Side-chain replacements in a nanobody designed against SKIP19

The target was the F-box protein SKIP19 from Arabidopsis thaliana.

Target sequence: MASSSSPPAAMEVGESTNWTELPPELTSAILHRLGAIEILENAQKVCRSWRRVCKDPSMWRKIDMHNLGDLDDMDYNLEIMCRHAVDRSQGGLVDIGIWYFGTVDLLNYIAHRSSNLRSLRLIRCSQITDDGFVEAVVKLPLEELELSYCSFSVESLRVVGQCCLNMKTLKLNKHPQKENDDDALAIAETMPKLRHLQLCGNGLSDTGLNAILDNCSNLEHLDLRRCFNVNLVGDLQKRCFESVKVVRHPNDSIHDIDIGSSEDEDPYDFSDIDLMSGDDDFEGYYDFSGASDFSDYDQFDF

Starting nanobody sequence, numbered sequentially: QVQLQESGGGLVQAGGSLRLSCAASERRFKYYTMGWYRQAPGKEREFVATISRSGSTNYADSVKGRFTISRDNAKNTVYLQMNSLKPEDTAVYYCAADWDTIQEEFDYWGQGTQVTVSS

Backbone model:
């Protein structure tokens, strides 16, 4: 538990404890539990001791830019904050997650400064083109990639697999798709070292799954939730359970997957968009044609 | 990285004025605290002035009333207006920037511009 909570007793006695006088090692353990936003906006302002710890490059080896997507003009502030966090890593960044605000320019900023980046997670980053994504990512020694609710082509996925030869974890989450094995075949062809594969909502069939099992012999975890074109019965079921330690089934619960705006909210989370009043062009602004809120909504006519 | 470029330094007579400028390469530097520091030969670098992202200013006692820090977020530029200059103000002046913070241990520094005040 490297990021274990601070001693509970110390936190519960905090009314008499001066957090500014903690030993640097304990301060570091507490601050490692915080995300970049909390560090930059709050923790580093508490005192000089905390600020020095917050500026240590070791605090920035992993950057988590998780946010709720309720955009109070925070997107471009979050992009600048992310660039600052990357700078603090001083080239030592190995893991970064970006929700919503990712852009090609930001990816290029990260890639240019983080030659040892092993893990990239992009969630609902709709502003990144296929060409921009590929151009940035093929420079990186990635072992882990998450693309959740991002609209990248199978060609982009294939190029990434061809260039990132040590890919061990792939999370490729989509709204449930029509039957299509293209992603599965690209994965089987280009990512033989995978240990962990999450394909929530993928359109793969039994054929695509067999291709993955044929070629990804190191696979330990396979998550097929919402892969409604896979029928895990008979020989295929036996094959999965004999080859893979942990298998999640198409109809298993998805409450632990980050699907955007909030798992607890109605798929009709249009209320946040409806509250963006200040301009009469809501219709043009919304893209309520379903792009942002189609996560679980349209796929469940089952 | 944020790159900072100072300008406006030079030689001036005691009692004179100079205006230093520091341009930041980052378009959205408005979220940063900006500062001016100075270092005379053989001395440690010392604080001169800061301006927070909200516009709150702070000054070293030795320059209060004579120096004014200001910022122009549209131009990504911070200024130091230096009036009533004294020979003691002779130093290399450095621009500094960090995410909205207290006045110490800034992440980004300029290369400096020389200010020389002749008696």
């Amino acid at each position: 538990m490297a990021s274990s909570s601070s001693p509970p007793a110390a936190m519960e006695v905090g009314e008499s404890t001066n957090w500014t006088e903690l030993p640097p090692e304990l301060t570091s353990a507490i601050l490692h539990r915080l995300g970049a936003i909390e560090i930059l906006e709050n923790a580093q302002k508490v005192c000089r001791s905390w600020r020095r710890v917050c500026k240590d490059p070791s605090m920035w080896r992993k950057i988590d830019m998780h946010n709720l997507g309720d955009l109070d003009d925070m997107d471009y502030n979050l992009e600048i904050m992310c660039r600052h966090a990357v700078d603090r890593s001083q080239g030592g960044l190995v893991d970064i997650g970006i929700w919503y605000f990712g852009t090609v320019d930001l990816l290029n900023y990260i890639a240019h400064r983080s030659s040892n980046l092993r893990s990239l997670r992009l969630i609902r980053c709709s502003q990144i083109t296929d060409d921009g994504f590929v151009e940035a990512v093929v420079k990186l020694p990635l072992e882990e990639l998450e693309l959740s609710y991002c609209s990248f082509s199978v060609e982009s996925l294939r190029v990434v697999g061809q260039c990132c030869l040590n890919m061990k974890t792939l999370k490729l989450n989509k709204h449930p798709q029509k039957e299509n094995d293209d992603d599965a075949l690209a994965i089987a062809e280009t990512m033989p070292k995978l240990r962990h594969l999450q394909l929530c909502g993928n359109g793969l069939s039994d054929t695509g799954l067999n291709a993955i099992l044929d070629n990804c012999s190191n696979l330990e975890h396979l998550d097929l939730r919402r892969c409604f074109n896979v029928n895990l019965v008979g020989d295929l079921q036996k094959r999965c359970f004999e080859s893979v330690k942990v298998v999640r089934h198409p109809n298993d619960s998805i409450h632990d997957i980050d699907i955007g705006s909030s798992e607890d909210e109605d798929p009709y989370d249009f209320s946040d968009i409806d509250l963006m009043s200040g301009d009469d062009d809501f219709e043009g602004y919304y893209d309520f044609s379903g792009a942002s809120d189609f996560s679980d909504y349209d796929q469940f006519d089952f | 990285q944020v790159q900072l470029q100072e300008s406006g330094g030079g030689l001036v007579q005691a009692g004179g004025s100079l205006r230093l400028s520091c341009a930041a390469s980052e378009r959205r530097f408005k979220y940063y605290t900006m500062g001016w520091y100075r270092q005379a030969p053989g001395k440690e670098r010392e604080f001169v002035a800061t301006i927070s992202r909200s516009g709150s200013t702070n000054y070293a006692d030795s320059v209060k009333g004579r120096f004014t820090i200001s910022r122009d977020n549209a131009k990504n530029t911070v200024y130091l207006q230096m009036n009533s200059l004294k020979p003691e103000d002779t130093a290399v002046y450095y621009c500094a920037a960090d995410w909205d913070t207290i006045q110490e241990e800034f992440d980004y520094w300029g290369q400096g511009t020389q200010v020389t005040v002749s008696s």

All structures and binding outcomes described here were predicted by computation, not measured.

1. Under E104D, predicted affinity for the target held steady. Glu104, in the binder's CDR3 loop, had formed a salt bridge with target Arg48, whereas the shorter aspartate only grazed that residue. New contacts elsewhere, including a salt bridge from binder Arg28 to target Asp87, may have compensated, or the original bridge may have contributed little. The starting sequence remained the working design.

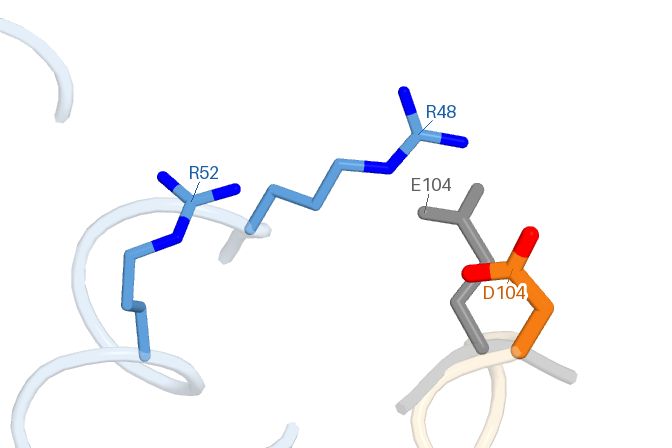
E104D beside target Arg48 and Arg52, with the old side chain in gray, the new one in orange and target residues in blue. The close-ups each come from a single predicted structure, whose polar contacts are dashed; a bond that most other predictions lack is treated as absent in the text.

2. Carrying D107W, the binder was predicted to engage the target as before. Asp107 in CDR3 had made salt bridges with target Lys55 and Arg88 and a hydrogen bond to His84. Tryptophan instead lay against target Lys55, Asp87, Arg88 and Gln90, so packing by its broad ring plausibly made up for the lost polar interactions. The replacement was not kept.

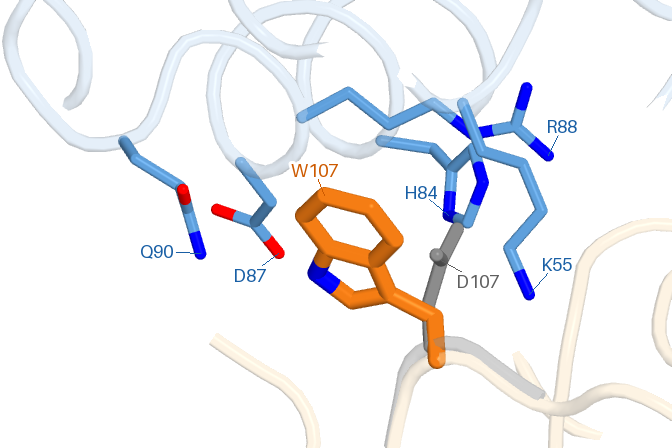
D107W with target Lys55, His84, Asp87, Arg88 and Gln90.

3. With Q103Y introduced, the computed affinity rose sharply. Gln103 in CDR3 had made no lasting contact with the target, but tyrosine rested against target Lys45, Cys47, Arg48 and Arg51. Lysine and arginine offer long hydrocarbon stretches as well as charged tips, and an aromatic ring can interact favorably with both, which probably explained the gain. This mutant became the working design.

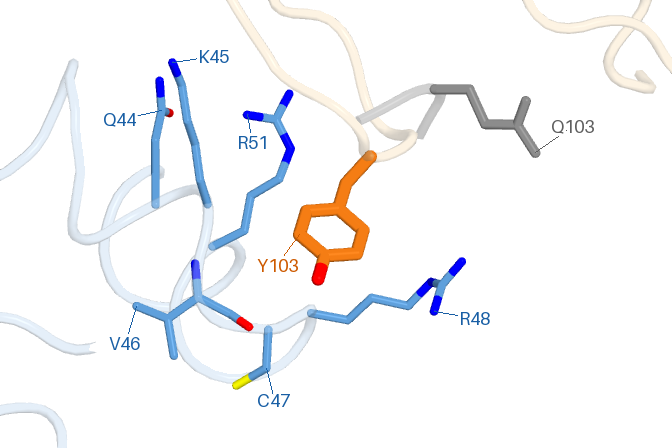
Q103Y with target Gln44, Lys45, Val46, Cys47, Arg48 and Arg51.

4. For the W99K mutant, binding was expected to be far weaker than the working design's. Trp99 in CDR3 had packed against target Leu40, Tyr76, Ile80, Met81 and His84 and formed a hydrogen bond with Glu41. With lysine, the binder could not be placed reliably on the target. A flexible, charged chain was presumably a poor substitute for a large ring on this mostly hydrophobic patch, and Trp99 was retained.

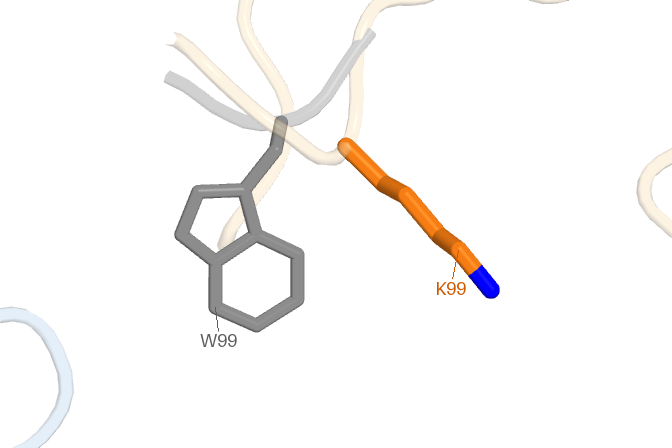
W99K, with the earlier binder superimposed on the new pose and no target residues drawn.

5. The next mutant was S56M/E105D, and it was modelled to bind about as tightly as the working design. Binder position 56, in CDR2, made no persistent target contact as either serine or methionine. In CDR3, Asp105 preserved the backbone hydrogen bonds that Glu105 had made to target Arg51 and Lys55, and added packing and a salt bridge with Arg51. Losses elsewhere, including the backbone hydrogen bond from binder Glu104 to that arginine, may have offset these additions. Neither replacement was carried forward.

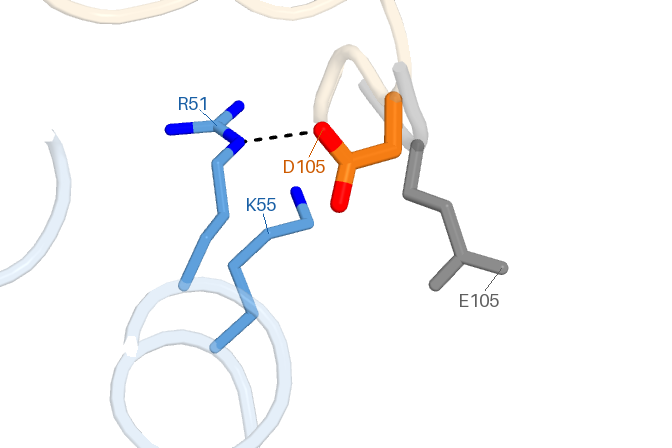
E105D with target Arg51 and Lys55.

6. Predicted binding strength for the D107K mutant was far lower than for the working design. Binder Asp107 had paired with target Lys55 and Arg88, and the mutant gave no dependable model of the complex. Because tryptophan had been tolerated here, loss of the salt bridges alone seemed an insufficient explanation. Repulsion between the new lysine and these positive target residues was more likely, and Asp107 stayed.

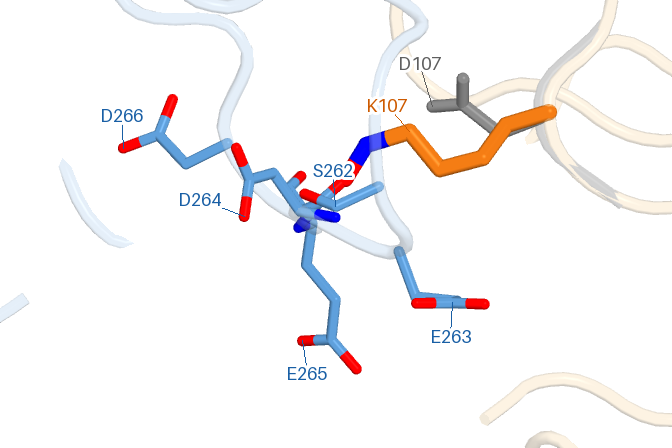
D107K, with the earlier binder superimposed on the new pose and target Ser262 through Asp266 drawn.

7. Under T101Y, computed affinity for the target dropped steeply. Thr101 in CDR3 had both packed against target Arg51 and made a hydrogen bond to it. The tyrosine mutant's placement was too uncertain for its contacts to be interpreted. Although tyrosine also bears a hydroxyl group, it holds that group much farther from the backbone, and its ring may have been too bulky here. The working design kept threonine.

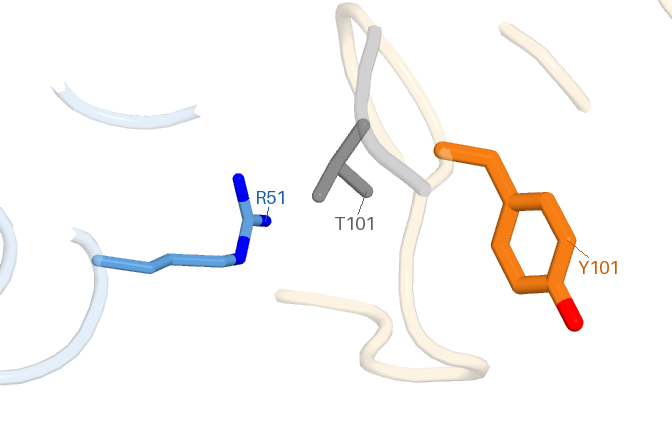
T101Y with target Arg51.

8. Bearing I102P/E105D, the binder was predicted to engage the target more readily. In CDR3, Ile102 had only brushed target Ser3 and Lys45, whereas proline settled against Lys45. Binder Asp105 again formed a salt bridge with target Arg51, and binder Tyr103 gained hydrogen bonds to the target backbone at Lys45 and Cys47. Proline may have steadied the loop, since E105D had brought no gain alongside S56M, but neither replacement was tested alone. Both entered the working design.

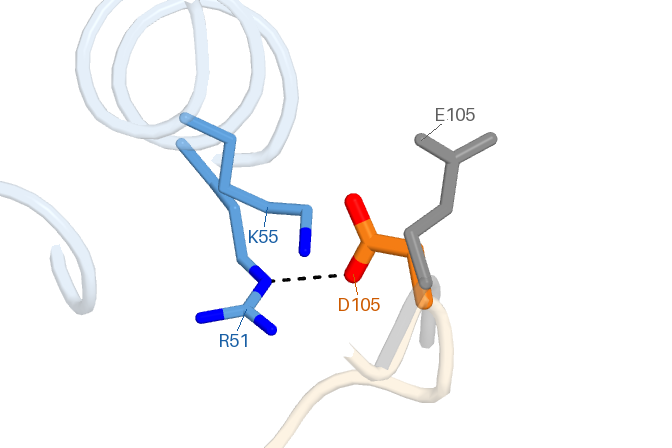
The E105D replacement of I102P/E105D, with target Arg51 and Lys55.

9. With Y103Q introduced, the modelled affinity fell. The restored glutamine in the binder kept a hydrogen bond to the backbone of target Lys45 and still touched Cys47 and Arg51. It lacked the tyrosine's packing against Lys45 and Arg48 and its bond to the Cys47 backbone, while binder Asp105 lost its salt bridge with target Arg51. This reversal supported the inference that a ring suited the site, and Tyr103 was retained.

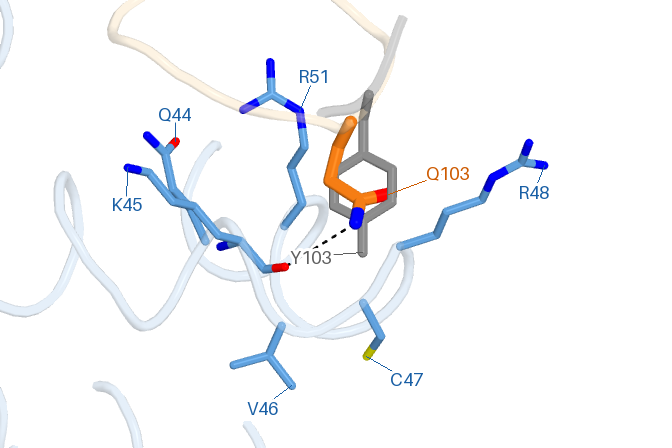
Y103Q with target Gln44, Lys45, Val46, Cys47, Arg48 and Arg51.

10. For the R28M mutant, binding was expected to be on par with the working design's. Arg28 in CDR1 had lain against target Ile80, with a salt bridge to Asp87 and a hydrogen bond to Tyr109. Methionine preserved only the Ile80 contact. The arginine's polar interactions therefore appeared dispensable, although gains elsewhere, such as binder Trp99 meeting target Tyr76, may have masked a cost. The working design was unchanged.

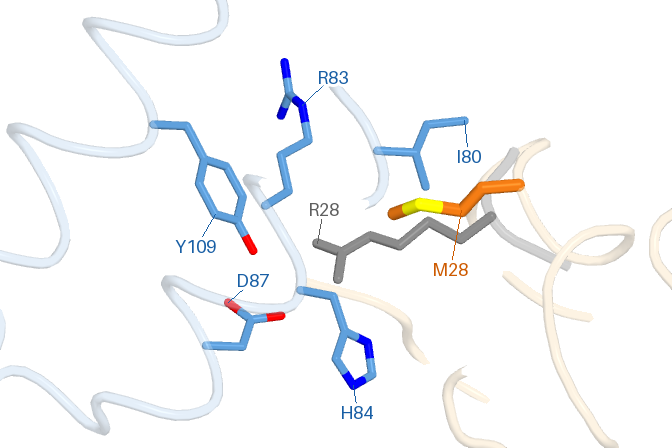
R28M with target Ile80, Arg83, His84, Asp87 and Tyr109.

11. The next replacement evaluated was R28Q, and the mutant was predicted to bind more tightly than the working design. Glutamine gave up the arginine's bonds to target Asp87 and Tyr109 and scarcely reached Ile80, so its own contacts did not explain the result. Nearby, binder Glu26 gained a salt bridge with target Arg83 and packing against Tyr109, and binder Arg27 came to rest on Arg83. A neutral, polar residue may have allowed an arrangement of CDR1 that neither arginine nor methionine favored. R28Q joined the working design.

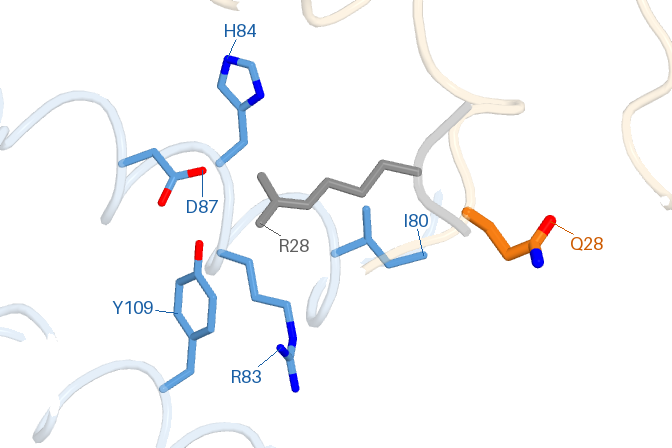
R28Q with target Ile80, Arg83, His84, Asp87 and Tyr109.

12. Computed binding strength for the Y31I mutant was lower than for the working design. Tyr31 in CDR1 had spread across target Asp75, Tyr76 and Asn77 in a loop and Ile80 in the adjoining helix. Isoleucine reached only Tyr76 and Ile80, and the salt bridge from binder Glu26 to target Arg83 also disappeared. The smaller, branched side chain apparently covered this surface less well than a flat ring, and it was not adopted.

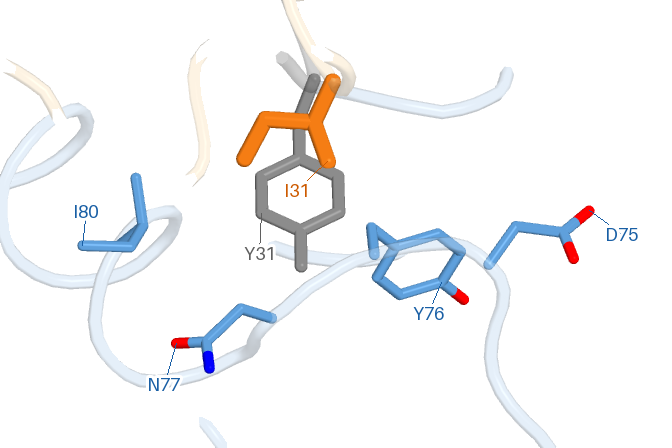
Y31I with target Asp75, Tyr76, Asn77 and Ile80.

13. Under W99L, predicted affinity for the target went down sharply. Leucine at this CDR3 position still touched target Met81 and His84, but lost the tryptophan's contacts with Leu40, Tyr76 and Ile80 and its hydrogen bond to Glu41. Together with W99K, this suggested that the site needed the breadth of the indole ring, and perhaps its hydrogen-bond donor, as well as hydrophobic character. Trp99 remained in place.

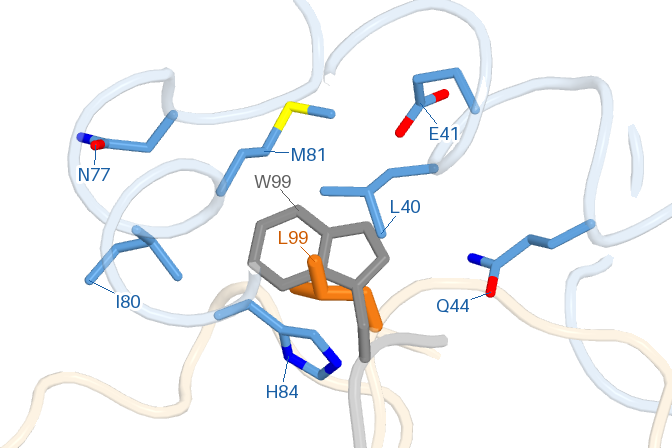
W99L with target Leu40, Glu41, Gln44, Asn77, Ile80, Met81 and His84.

14. Carrying E26T, the binder was expected to engage the target about as readily as before. Glu26 in CDR1 had paired with target Arg83 and leaned against Tyr109, whereas threonine found no stable partner. Those contacts thus seemed to add little, which made them a doubtful explanation for the earlier gain with R28Q. The working design kept Glu26.

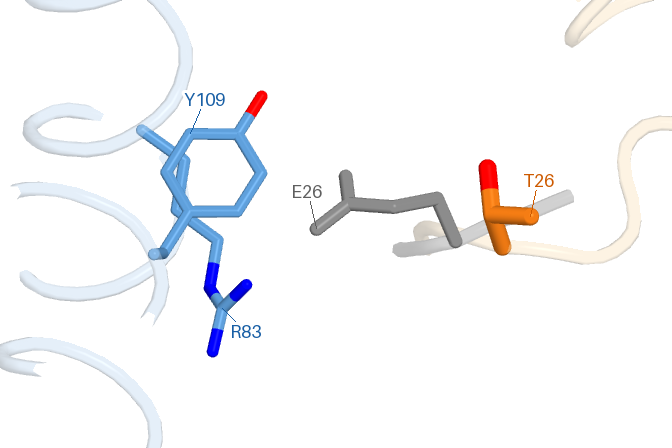
E26T with target Arg83 and Tyr109.

The best design overall was R28Q/I102P/Q103Y/E105D. It was predicted to bind far better than the starting nanobody, and its interface was modelled with confidence.

Final sequence: QVQLQESGGGLVQAGGSLRLSCAASERQFKYYTMGWYRQAPGKEREFVATISRSGSTNYADSVKGRFTISRDNAKNTVYLQMNSLKPEDTAVYYCAADWDTPYEDFDYWGQGTQVTVSS

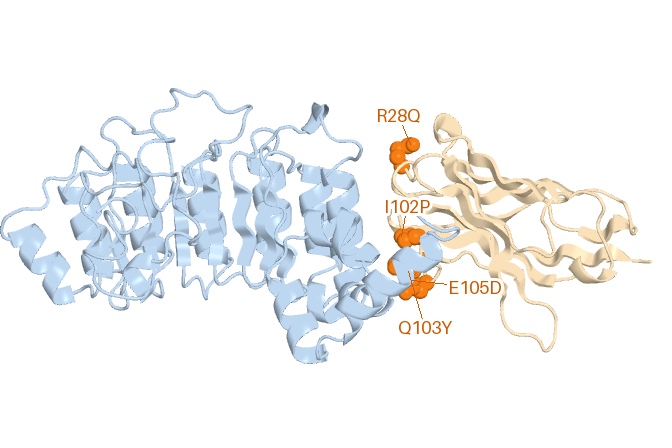
The whole final complex, with the target in pale blue, the binder in pale orange and the side chains that differ from the start as orange spheres.

Against SKIP19, the predictions favored an interface carried mainly by CDR3 and built around aromatic side chains. Binder Trp99 covered the hydrophobic patch around target Leu40, Ile80 and Met81, while binder Tyr103 lay among target Lys45, Cys47, Arg48 and Arg51. Between them, the models preferred a compact threonine at binder position 101, and Pro102 in combination with Asp105. In CDR1, they favored Tyr31 against the target loop around Tyr76, and glutamine over arginine or methionine at position 28.

The predictions also favored an acidic CDR3 facing the target's basic surface, with binder Asp98, Asp100, Glu104, Asp105 and Asp107 meeting target Lys45, Arg48, Arg51, Lys55 and Arg88. Asp98 and Asp100 were never varied, and individual salt bridges at binder positions 26, 104 and 107 could be lost with little computed effect. The changes to avoid in the binder were lysine at 99 or 107, a bulky ring at 101, and smaller, nonaromatic side chains at 31, 99 or 103.